The target was the ATP synthase epsilon chain: MSLTLRVLAPDKSVFDDTVEEVILPSTTGLLGILPGHISMVTAIDIGVLKLRSSNGNWDSIALMGGFAEVESDDVTVLVNAAELGKSIDKATAEKEFEQAKAALNKLEDQAGNSADKLKAKESLNKARARSQAVGE

The starting antibody Fv, numbered sequentially along each chain, was: VH: EVQLVQSGAEVKKPGESLKISCKGSGYNFAHAVLAWVRQMPGKGLEWMGMIFVALDATRYSPSFQGQVTISADKSITTAYLQWSSLKASDTAMYYCARYKGLGLTRLAYWGQGTLVTVSS VL: DIVMTQTPLSSPVTLGQPASISCRSSQSLVAKSGTTYLSWLQQRPGQPPRLLIYKASKRDSGVPDRFSGSGAGTDFTLKISRVEAEDVGVYYCMQNFDFTQTFGGGTKVEIK

Predicted complex (target, then binder):
């Protein structure tokens, strides 16, 4: 009737509760999980996990990439880092997102520094996910 | 079929380095979470630590933090346990084990063990 | 670290009779989801450990139904309904609640 969702980073359990629905930021697109979903493992992008609790409310978790497994109504998300959207300071997340955008734009004007560009793109994706997880 | 095949028995002297291996097959190693477990002669099991292969991240039991290094090489589907300087008290059987799935709840697959003997 | 305490240290049993092994944790192993993060393992003489029970009461694949786990919070029990000769060995509880996982000290089951 419900799912068990566990979101793990290497040093902590970020979420471990029952939920009614999970939407995963899979590398192939958004993937909705309801009770009775088939077993699978999928790669998880830097992005936002959304979950619906028993009261119908949606919450968000920023994910920094990893993998998720669905088995017998258990959803396990194992990622490099995760943050509950409710725990993220909105002003800080927006500031960091704008700073990451500016940093990448500066590097895209320069030839021949592809490692720094990749790092800046990743930082931008992480900042975007945190900003999105805070919500509106 | 999931298999974990460990490297052969080792006889070493105190102060020597050692790296033992655990080669996996029958599953996607990139998703694996693997633990190392020590069993001293006639004693119980001790959880030493684990590696999240997908994340290249490790966690150690406090008793083993700084005493050993756990690592993995995805290209050859192999996990390692390594000492920089062995002690006689490191004499034990060492098991690698894999959690079924991504969770940390089902330590279902075990290697055959590697006996390490450290004596002067 | 979560301390796992097993009793008894040794459990001699008559073949065909039940056996019961206790495990106590120094803190609750129950998450908000209601999941209880406790496992039971069997180690037969000269063999690697084998998972029997996970999440306190779920049998791993291929484990006979004479093995059952129960308990919640801090007190857990493994029961063998009818002990067979192949059940001789040492049984360990293990907590999977914390990232630093720990074993109990073990309980030896032997035929008397």
């Amino acid at each position: 009737m419900s799912l068990t969702l566990r979101v793990l980073a290497p040093d902590k359990s970020v979420f471990d509760d029952t939920v009614e629905e999970v939407i995963l930021p899979s590398t192939t697109g958004l993937l909705g999980i309801l009770p009775g979903h088939i077993s699978m493992v999928t790669a998880i992008d830097i992005g936002v996990l959304k979950l619906r609790s028993s009261n119908g409310n949606w919450d968000s978790i920023a994910l920094m990439g990893g993998f998720a497994e669905v088995e017998s109504d258990d959803v396990t998300v194992l990622v490099n880092a995760a943050e509950l959207g409710k725990s993220i300071d909105k002003a800080t997340a927006e500031k960091e997102f704008e700073q990451a955008k500016a940093a990448l734009n500066k590097l895209e004007d320069q030839a021949g520094n592809s490692a720094d560009k990749l790092k800046a793109k990743e930082s931008l994706n992480k900042a975007r996910a945190r900003s999105q997880a805070v919500g509106e | 079929e999931v298999q974990l095949v460990q490297s052969g028995a080792e006889v070493k002297k105190p102060g020597e380095s050692l790296k033992i291996s655990c080669k996996g097959s029958g599953y996607n190693f990139a998703h694996a979470v693997l633990a190392w477990v020590r069993q001293m002669p006639g004693k119980g099991l001790e959880w030493m630590g684990m590696i999240f292969v997908a994340l290249d991240a490790t966690r150690y039991s406090p008793s083993f933090q700084g005493q050993v290094t756990i690592s993995a090489d995805k290209s050859i589907t192999t996990a390692y346990l390594q000492w920089s300087s062995l002690k006689a008290s490191d004499t034990a059987m060492y098991y690698c084990a894999r959690y079924k799935g991504l969770g940390l709840t089902r330590l279902a697959y075990w290697g055959q063990g590697t006996l390490v003997t450290v004596s002067s | 670290d979560i301390v796992m305490t097993q009793t008894p240290l040794s459990s001699p049993v008559t073949l065909g009779q039940p056996a019961s092994i206790s495990c106590r944790s120094s803190q609750s192993l129950v998450a908000k989801s209601g999941t209880t993060y406790l496992s039971w393992l069997q180690q037969r003489p000269g063999q690697p450990p084998r998972l029997l029970i996970y999440k306190a009461s779920k049998r791993d694949s291929g484990v006979p139904d004479r093995f059952s786990g129960s308990g919640a919070g801090t007190d857990f029990t493994l029961k063998i309904s009818r002990v067979e000769a192949e059940d001789v060995g040492v049984y360990y509880c293990m907590q999977n609640f914390d990232f630093t996982q720990t074993f109990g000290g073990g309980t030896k089951v032997e035929i008397k």

Every structure and every shift in binding described here came from computation, with nothing measured.

We began with light-chain S33K, in CDR-L1, and predicted affinity fell. The serine had hydrogen-bonded to target Asp16 and rested against Asp17. Lysine kept the Asp17 contact but gave up the hydrogen bond. A positive charge beside aspartates might sound attractive, but this spot seemed to suit a short polar side chain better than a long one. Serine stayed.

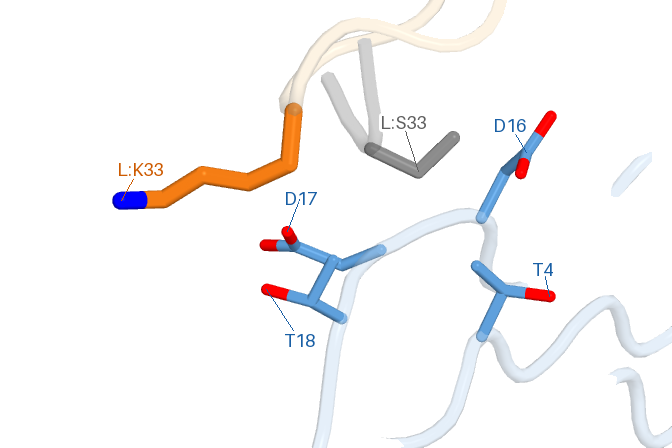
Light-chain S33K is shown with the old side chain in gray, the new one in orange, and target Thr4, Asp16, Asp17 and Thr18 in blue. Throughout, dashed lines are the polar contacts of just the one model drawn; the discussion ignores those that don't recur across predictions.

Heavy-chain H31L, in CDR-H1, ranked better and became the incumbent, the design to beat. Histidine had lain against target Val41 and Phe67, whereas leucine touched only Phe67. Elsewhere, light-chain Tyr37 gained a hydrogen bond to target Arg6. Plausibly, a wholly nonpolar side chain made a better partner for the phenyl ring than the polar imidazole had.

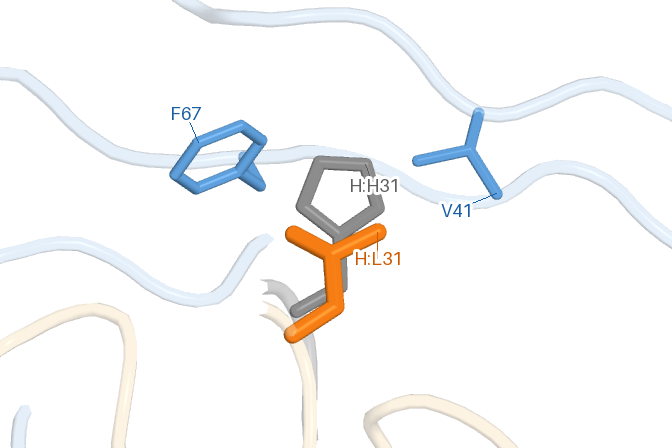
Heavy-chain H31L is shown with target Val41 and Phe67.

With Leu31 in the heavy chain, light-chain S33Y was predicted to be severely damaging. Tyrosine still hydrogen-bonded to target Asp16 and spread across Thr4, Asp16, Asp17 and Thr18. However, the backbone-to-backbone hydrogen bond that serine made with Asp16 in this incumbent disappeared, as did the bond from light-chain Tyr37 to target Arg6. The bulky ring may have pushed the loop off the target strand, at a cost its extra contacts could not repay.

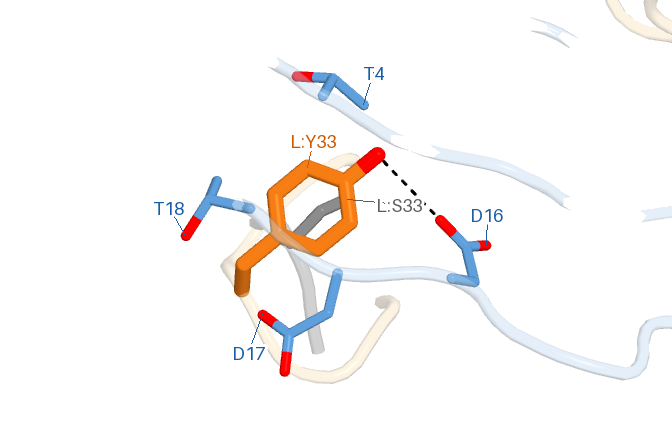
Light-chain S33Y is shown with target Thr4, Asp16, Asp17 and Thr18.

In CDR-H3, heavy-chain L102F left predicted affinity about the same. Leucine had nestled against target Phe67, Ala68, Glu69, Thr76 and Leu78, with a backbone hydrogen bond to Glu69. Phenylalanine preserved all of this and reached Val41 too, although light-chain Tyr37 lost its bond to target Arg6. The site apparently accepted a larger hydrophobic group without rewarding it, and leucine remained.

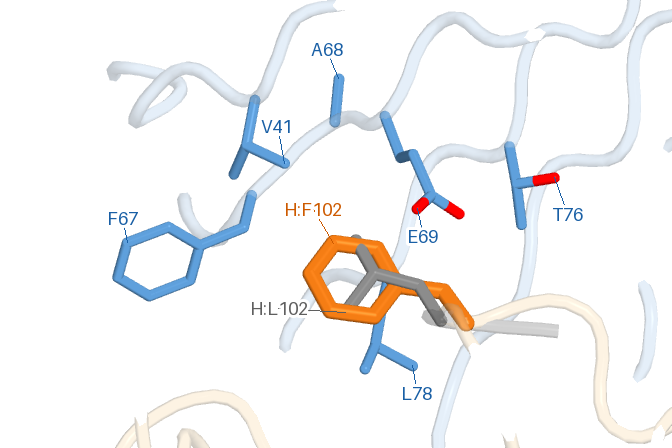
Heavy-chain L102F is shown among target Val41, Phe67, Ala68, Glu69, Thr76 and Leu78.

Next door, heavy-chain G101A ranked worse. Glycine and alanine alike only grazed target Glu69, and the differences lay elsewhere: heavy-chain Leu102 lost contact with target Ala68, while light-chain Phe99 picked up target Ala9. Glycine permits backbone shapes that other residues resist, so the added methyl group may have disturbed how the loop presented its leucine.

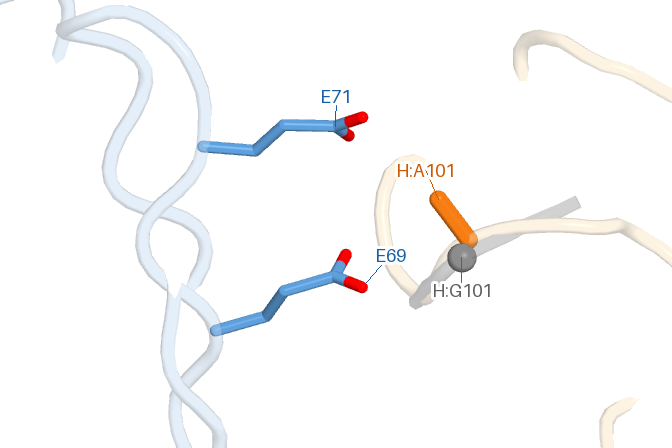
Heavy-chain G101A is shown near target Glu69 and Glu71.

Light-chain K32N, back in CDR-L1, was predicted to be tolerated, with no gain. Lysine had formed a salt bridge with target Asp17, and asparagine leaned on the same residue without the charge pairing. That suggested the bridge was worth little, as is common where water competes for the charges. The incumbent stood.

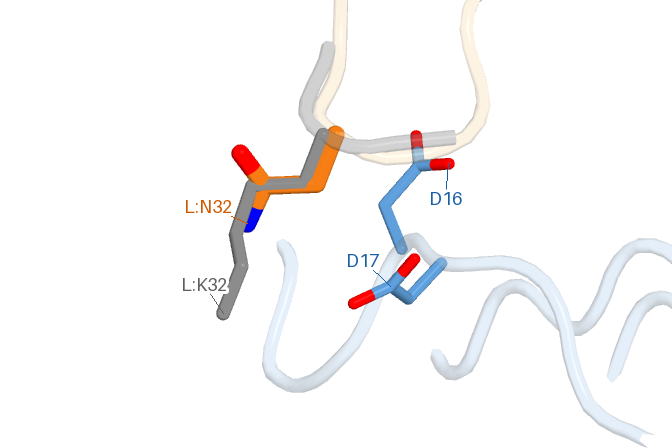
Light-chain K32N is shown beside target Asp16 and Asp17.

With heavy-chain V33T, in CDR-H1, predicted affinity rose, and this variant became the incumbent. The mutation replaced a methyl group with a hydroxyl while keeping nearly the same shape. Both residues made only glancing contact with target Leu78, so the contacts did not explain the improvement.

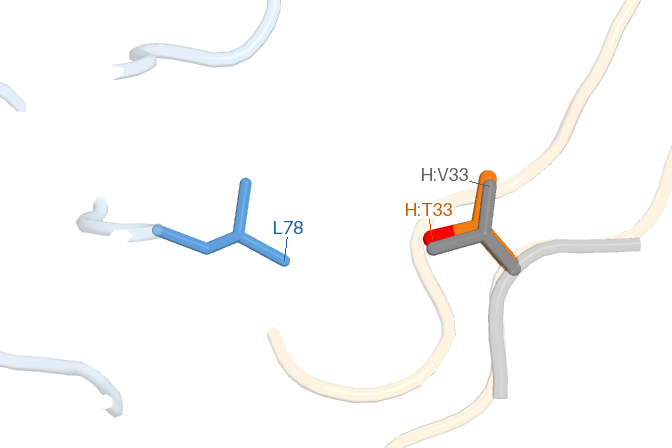
Heavy-chain V33T is shown with target Leu78.

The next variant combined light-chain V30L, in CDR-L1, with light-chain F99L, in CDR-L3, and was predicted to be advantageous. Position 30 had no lasting contact with the target either way. At position 99, phenylalanine had covered target Leu8, Pro10, Asp11, Lys12 and Ser13, while leucine touched just Asp11 and Lys12.

Around them, heavy-chain Arg59 gained a hydrogen bond to the backbone of target Pro10, and heavy-chain Leu104 settled against target Leu8. Light-chain Ser33 reached target Thr4 but lost its backbone pairing with Asp16. The smaller residue at 99 may have let its neighbours move in, though neither mutation was tested alone. Both were carried forward.

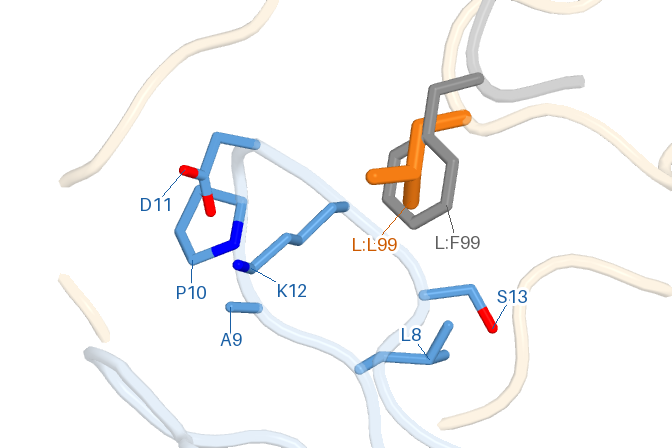
Light-chain F99L is shown along the target stretch from Leu8 to Ser13.

Against that new incumbent, heavy-chain L102H ranked worse. Histidine kept the backbone hydrogen bond to target Glu69 and still touched Phe67 and Glu69, but it lost Ala68. Light-chain Ser33 also slipped away from target Thr4. Since phenylalanine had been accepted here, the likelier problem was the polarity of the ring rather than its size.

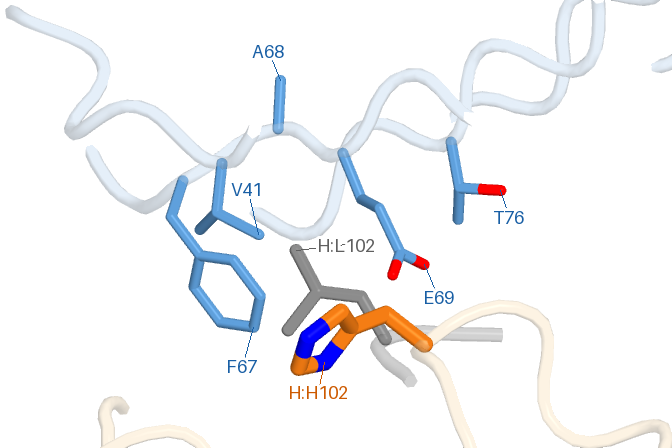
Heavy-chain L102H is shown among target Val41, Phe67, Ala68, Glu69 and Thr76.

Heavy-chain T105R and light-chain F97R, one in each CDR3, together ranked about level with the incumbent. Where the threonine had merely brushed target Arg6, heavy-chain Arg105 hydrogen-bonded to target Thr76. Light-chain Arg97 kept the backbone hydrogen bond to target Arg6 but brought a like charge close to it, and light-chain Tyr37 gained a bond to that same target arginine. New bonds and repulsion may have cancelled, or both may have mattered little. Neither mutation was kept.

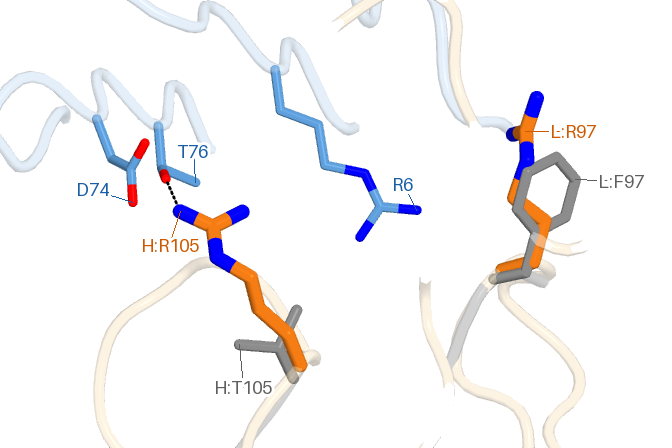
Heavy-chain T105R and light-chain F97R are shown with target Arg6, Asp74 and Thr76.

When heavy-chain L102D was paired with light-chain N96Q, in CDR-L3, predicted affinity fell sharply. Aspartate retained the backbone hydrogen bond and touched target Phe67, Glu69 and Thr76, but it lost Ala68 and set a negative charge beside Glu69. Light-chain residue 96 scarcely reached target Arg6 in either form.

Elsewhere, light-chain Phe97 lost its backbone bond to that arginine while light-chain Tyr37 gained a bond to it, and light-chain Ser33 left target Thr4. A carboxylate on a largely nonpolar patch, next to another carboxylate, was the natural suspect, but the glutamine could have shared the blame.

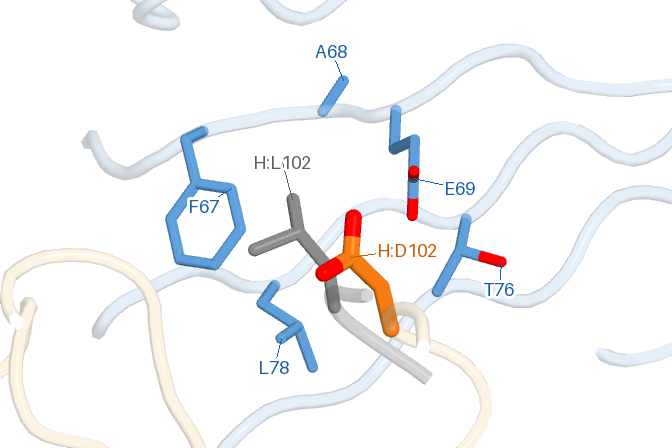
Heavy-chain L102D is shown among target Phe67, Ala68, Glu69, Thr76 and Leu78.

In CDR-H2, the combination of heavy-chain L55P and R59K was predicted to be damaging. Leucine had lain across target Pro10, Leu78, Val79 and Asn80, and proline held on to only Pro10 and Asn80. Arginine had hydrogen-bonded to the backbone of target Pro10 and Asp11, whereas lysine hardly reached Pro10. Packing and hydrogen bonds went together, so this variant alone could not tell us which loss mattered.

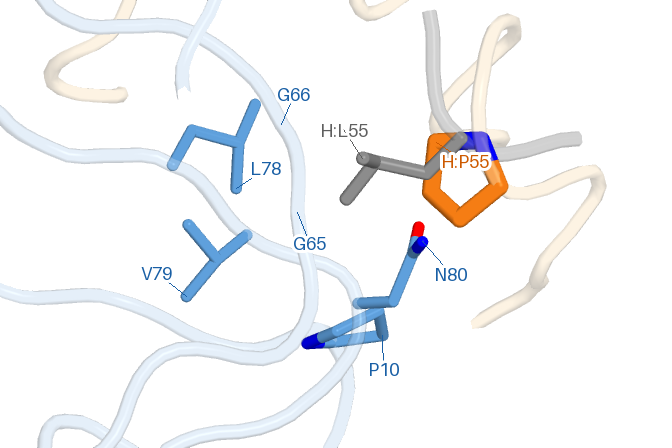
Heavy-chain L55P is shown with target Pro10, Leu78, Val79 and Asn80.

At the same positions, heavy-chain L55I with R59S produced no real change in predicted affinity. Isoleucine preserved all of leucine's contacts, while serine, like lysine, lost the bonds to the target backbone. Light-chain Leu99 also shifted from target Asp11 to Pro10. The arginine's bonds therefore looked dispensable, which pointed to proline, through lost packing or a constrained backbone, as the likelier trouble in the preceding variant. The incumbent was retained.

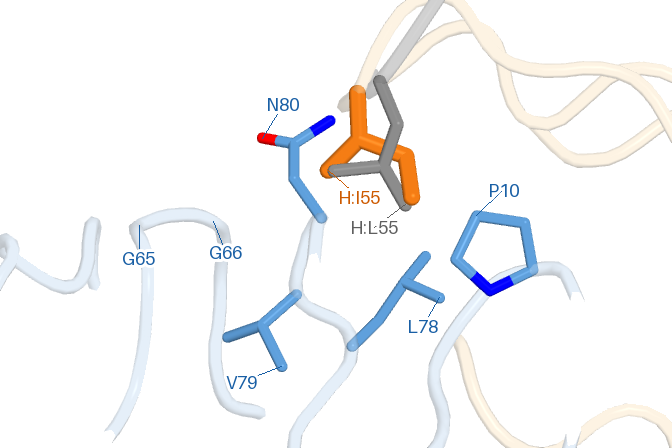
Heavy-chain L55I is shown with target Pro10, Leu78, Val79 and Asn80.

Light-chain K32R ranked about the same and was set aside. In this incumbent's model, lysine touched target Asp17 without a salt bridge, and arginine supplied one. Removing that bridge with asparagine had made little difference, and now adding it made little difference too, so charge seemed unimportant here.

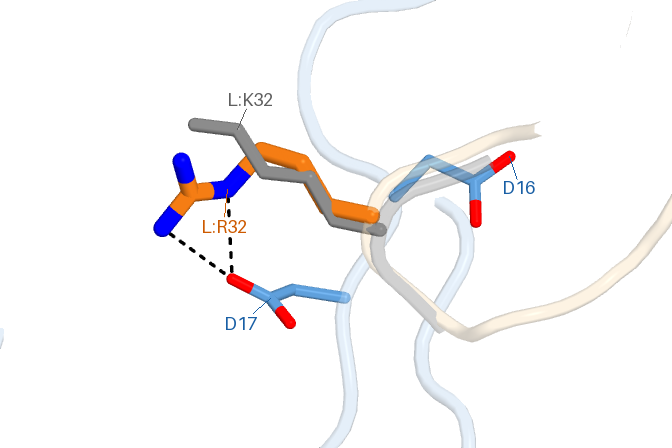
Light-chain K32R is shown beside target Asp16 and Asp17.

Predicted affinity held steady with heavy-chain A32G, in CDR-H1. Neither alanine nor glycine made persistent contact with the target, and the loop apparently did not depend on that methyl group. Alanine stayed.

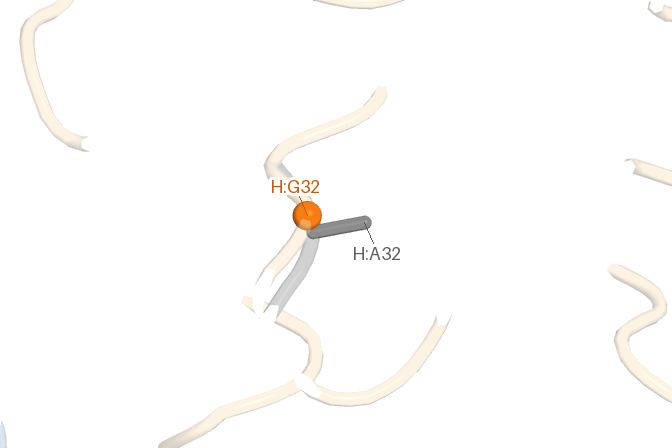
Heavy-chain A32G is shown with no target residue near enough to draw.

Heavy-chain T105K, in CDR-H3, was predicted to be tolerated but brought no advantage, and it was not adopted. Threonine's faint contact with target Arg6 gave way to a salt bridge from lysine to target Asp74. The attraction perhaps only just paid for stripping water from the charges and restraining a flexible side chain.

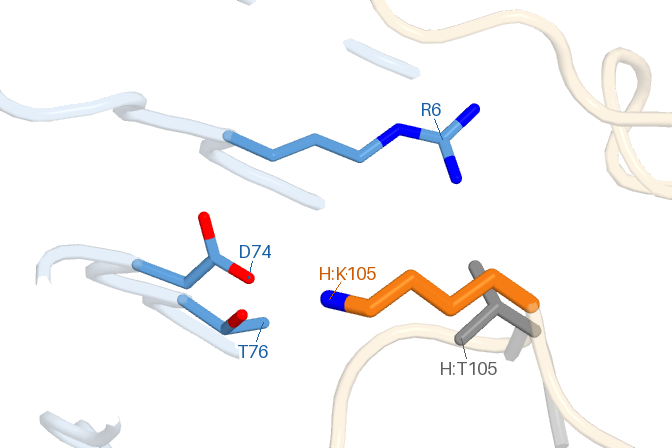
Heavy-chain T105K is shown with target Arg6, Asp74 and Thr76.

The best design of the series thus carried heavy-chain H31L and V33T with light-chain V30L and F99L. It ranked far better than the start, and its interface was predicted with confidence.

Its sequence was: VH: EVQLVQSGAEVKKPGESLKISCKGSGYNFALATLAWVRQMPGKGLEWMGMIFVALDATRYSPSFQGQVTISADKSITTAYLQWSSLKASDTAMYYCARYKGLGLTRLAYWGQGTLVTVSS VL: DIVMTQTPLSSPVTLGQPASISCRSSQSLLAKSGTTYLSWLQQRPGQPPRLLIYKASKRDSGVPDRFSGSGAGTDFTLKISRVEAEDVGVYYCMQNFDLTQTFGGGTKVEIK

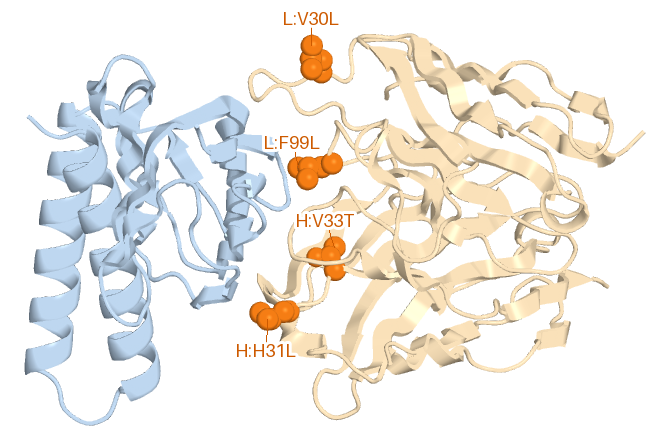
The whole complex is shown with the target in pale blue, the binder in pale orange, and the side chains that differ from the start as orange spheres.

So what did this target want from a binder? The predictions favored nonpolar side chains over target Phe67, Ala68 and Leu78: leucine at heavy-chain 31, leucine or isoleucine at heavy-chain 55, and leucine or phenylalanine at heavy-chain 102, with glycine just before it. At target Asp16 they favored a small hydrogen-bonding residue, light-chain Ser33. Light-chain Tyr37 also bonded to that aspartate, and heavy-chain Phe52 covered target Pro10 and Leu78, though neither was varied. Threonine at heavy-chain 33 and the leucines at light-chain 30 and 99, taken as a pair, were preferred for less certain reasons.

Extra salt bridges to target Asp17 or Asp74 earned nothing in predicted affinity. The changes to avoid were long or bulky side chains at light-chain 33, alanine at heavy-chain 101, polar or acidic residues at heavy-chain 102 and, probably, proline at heavy-chain 55.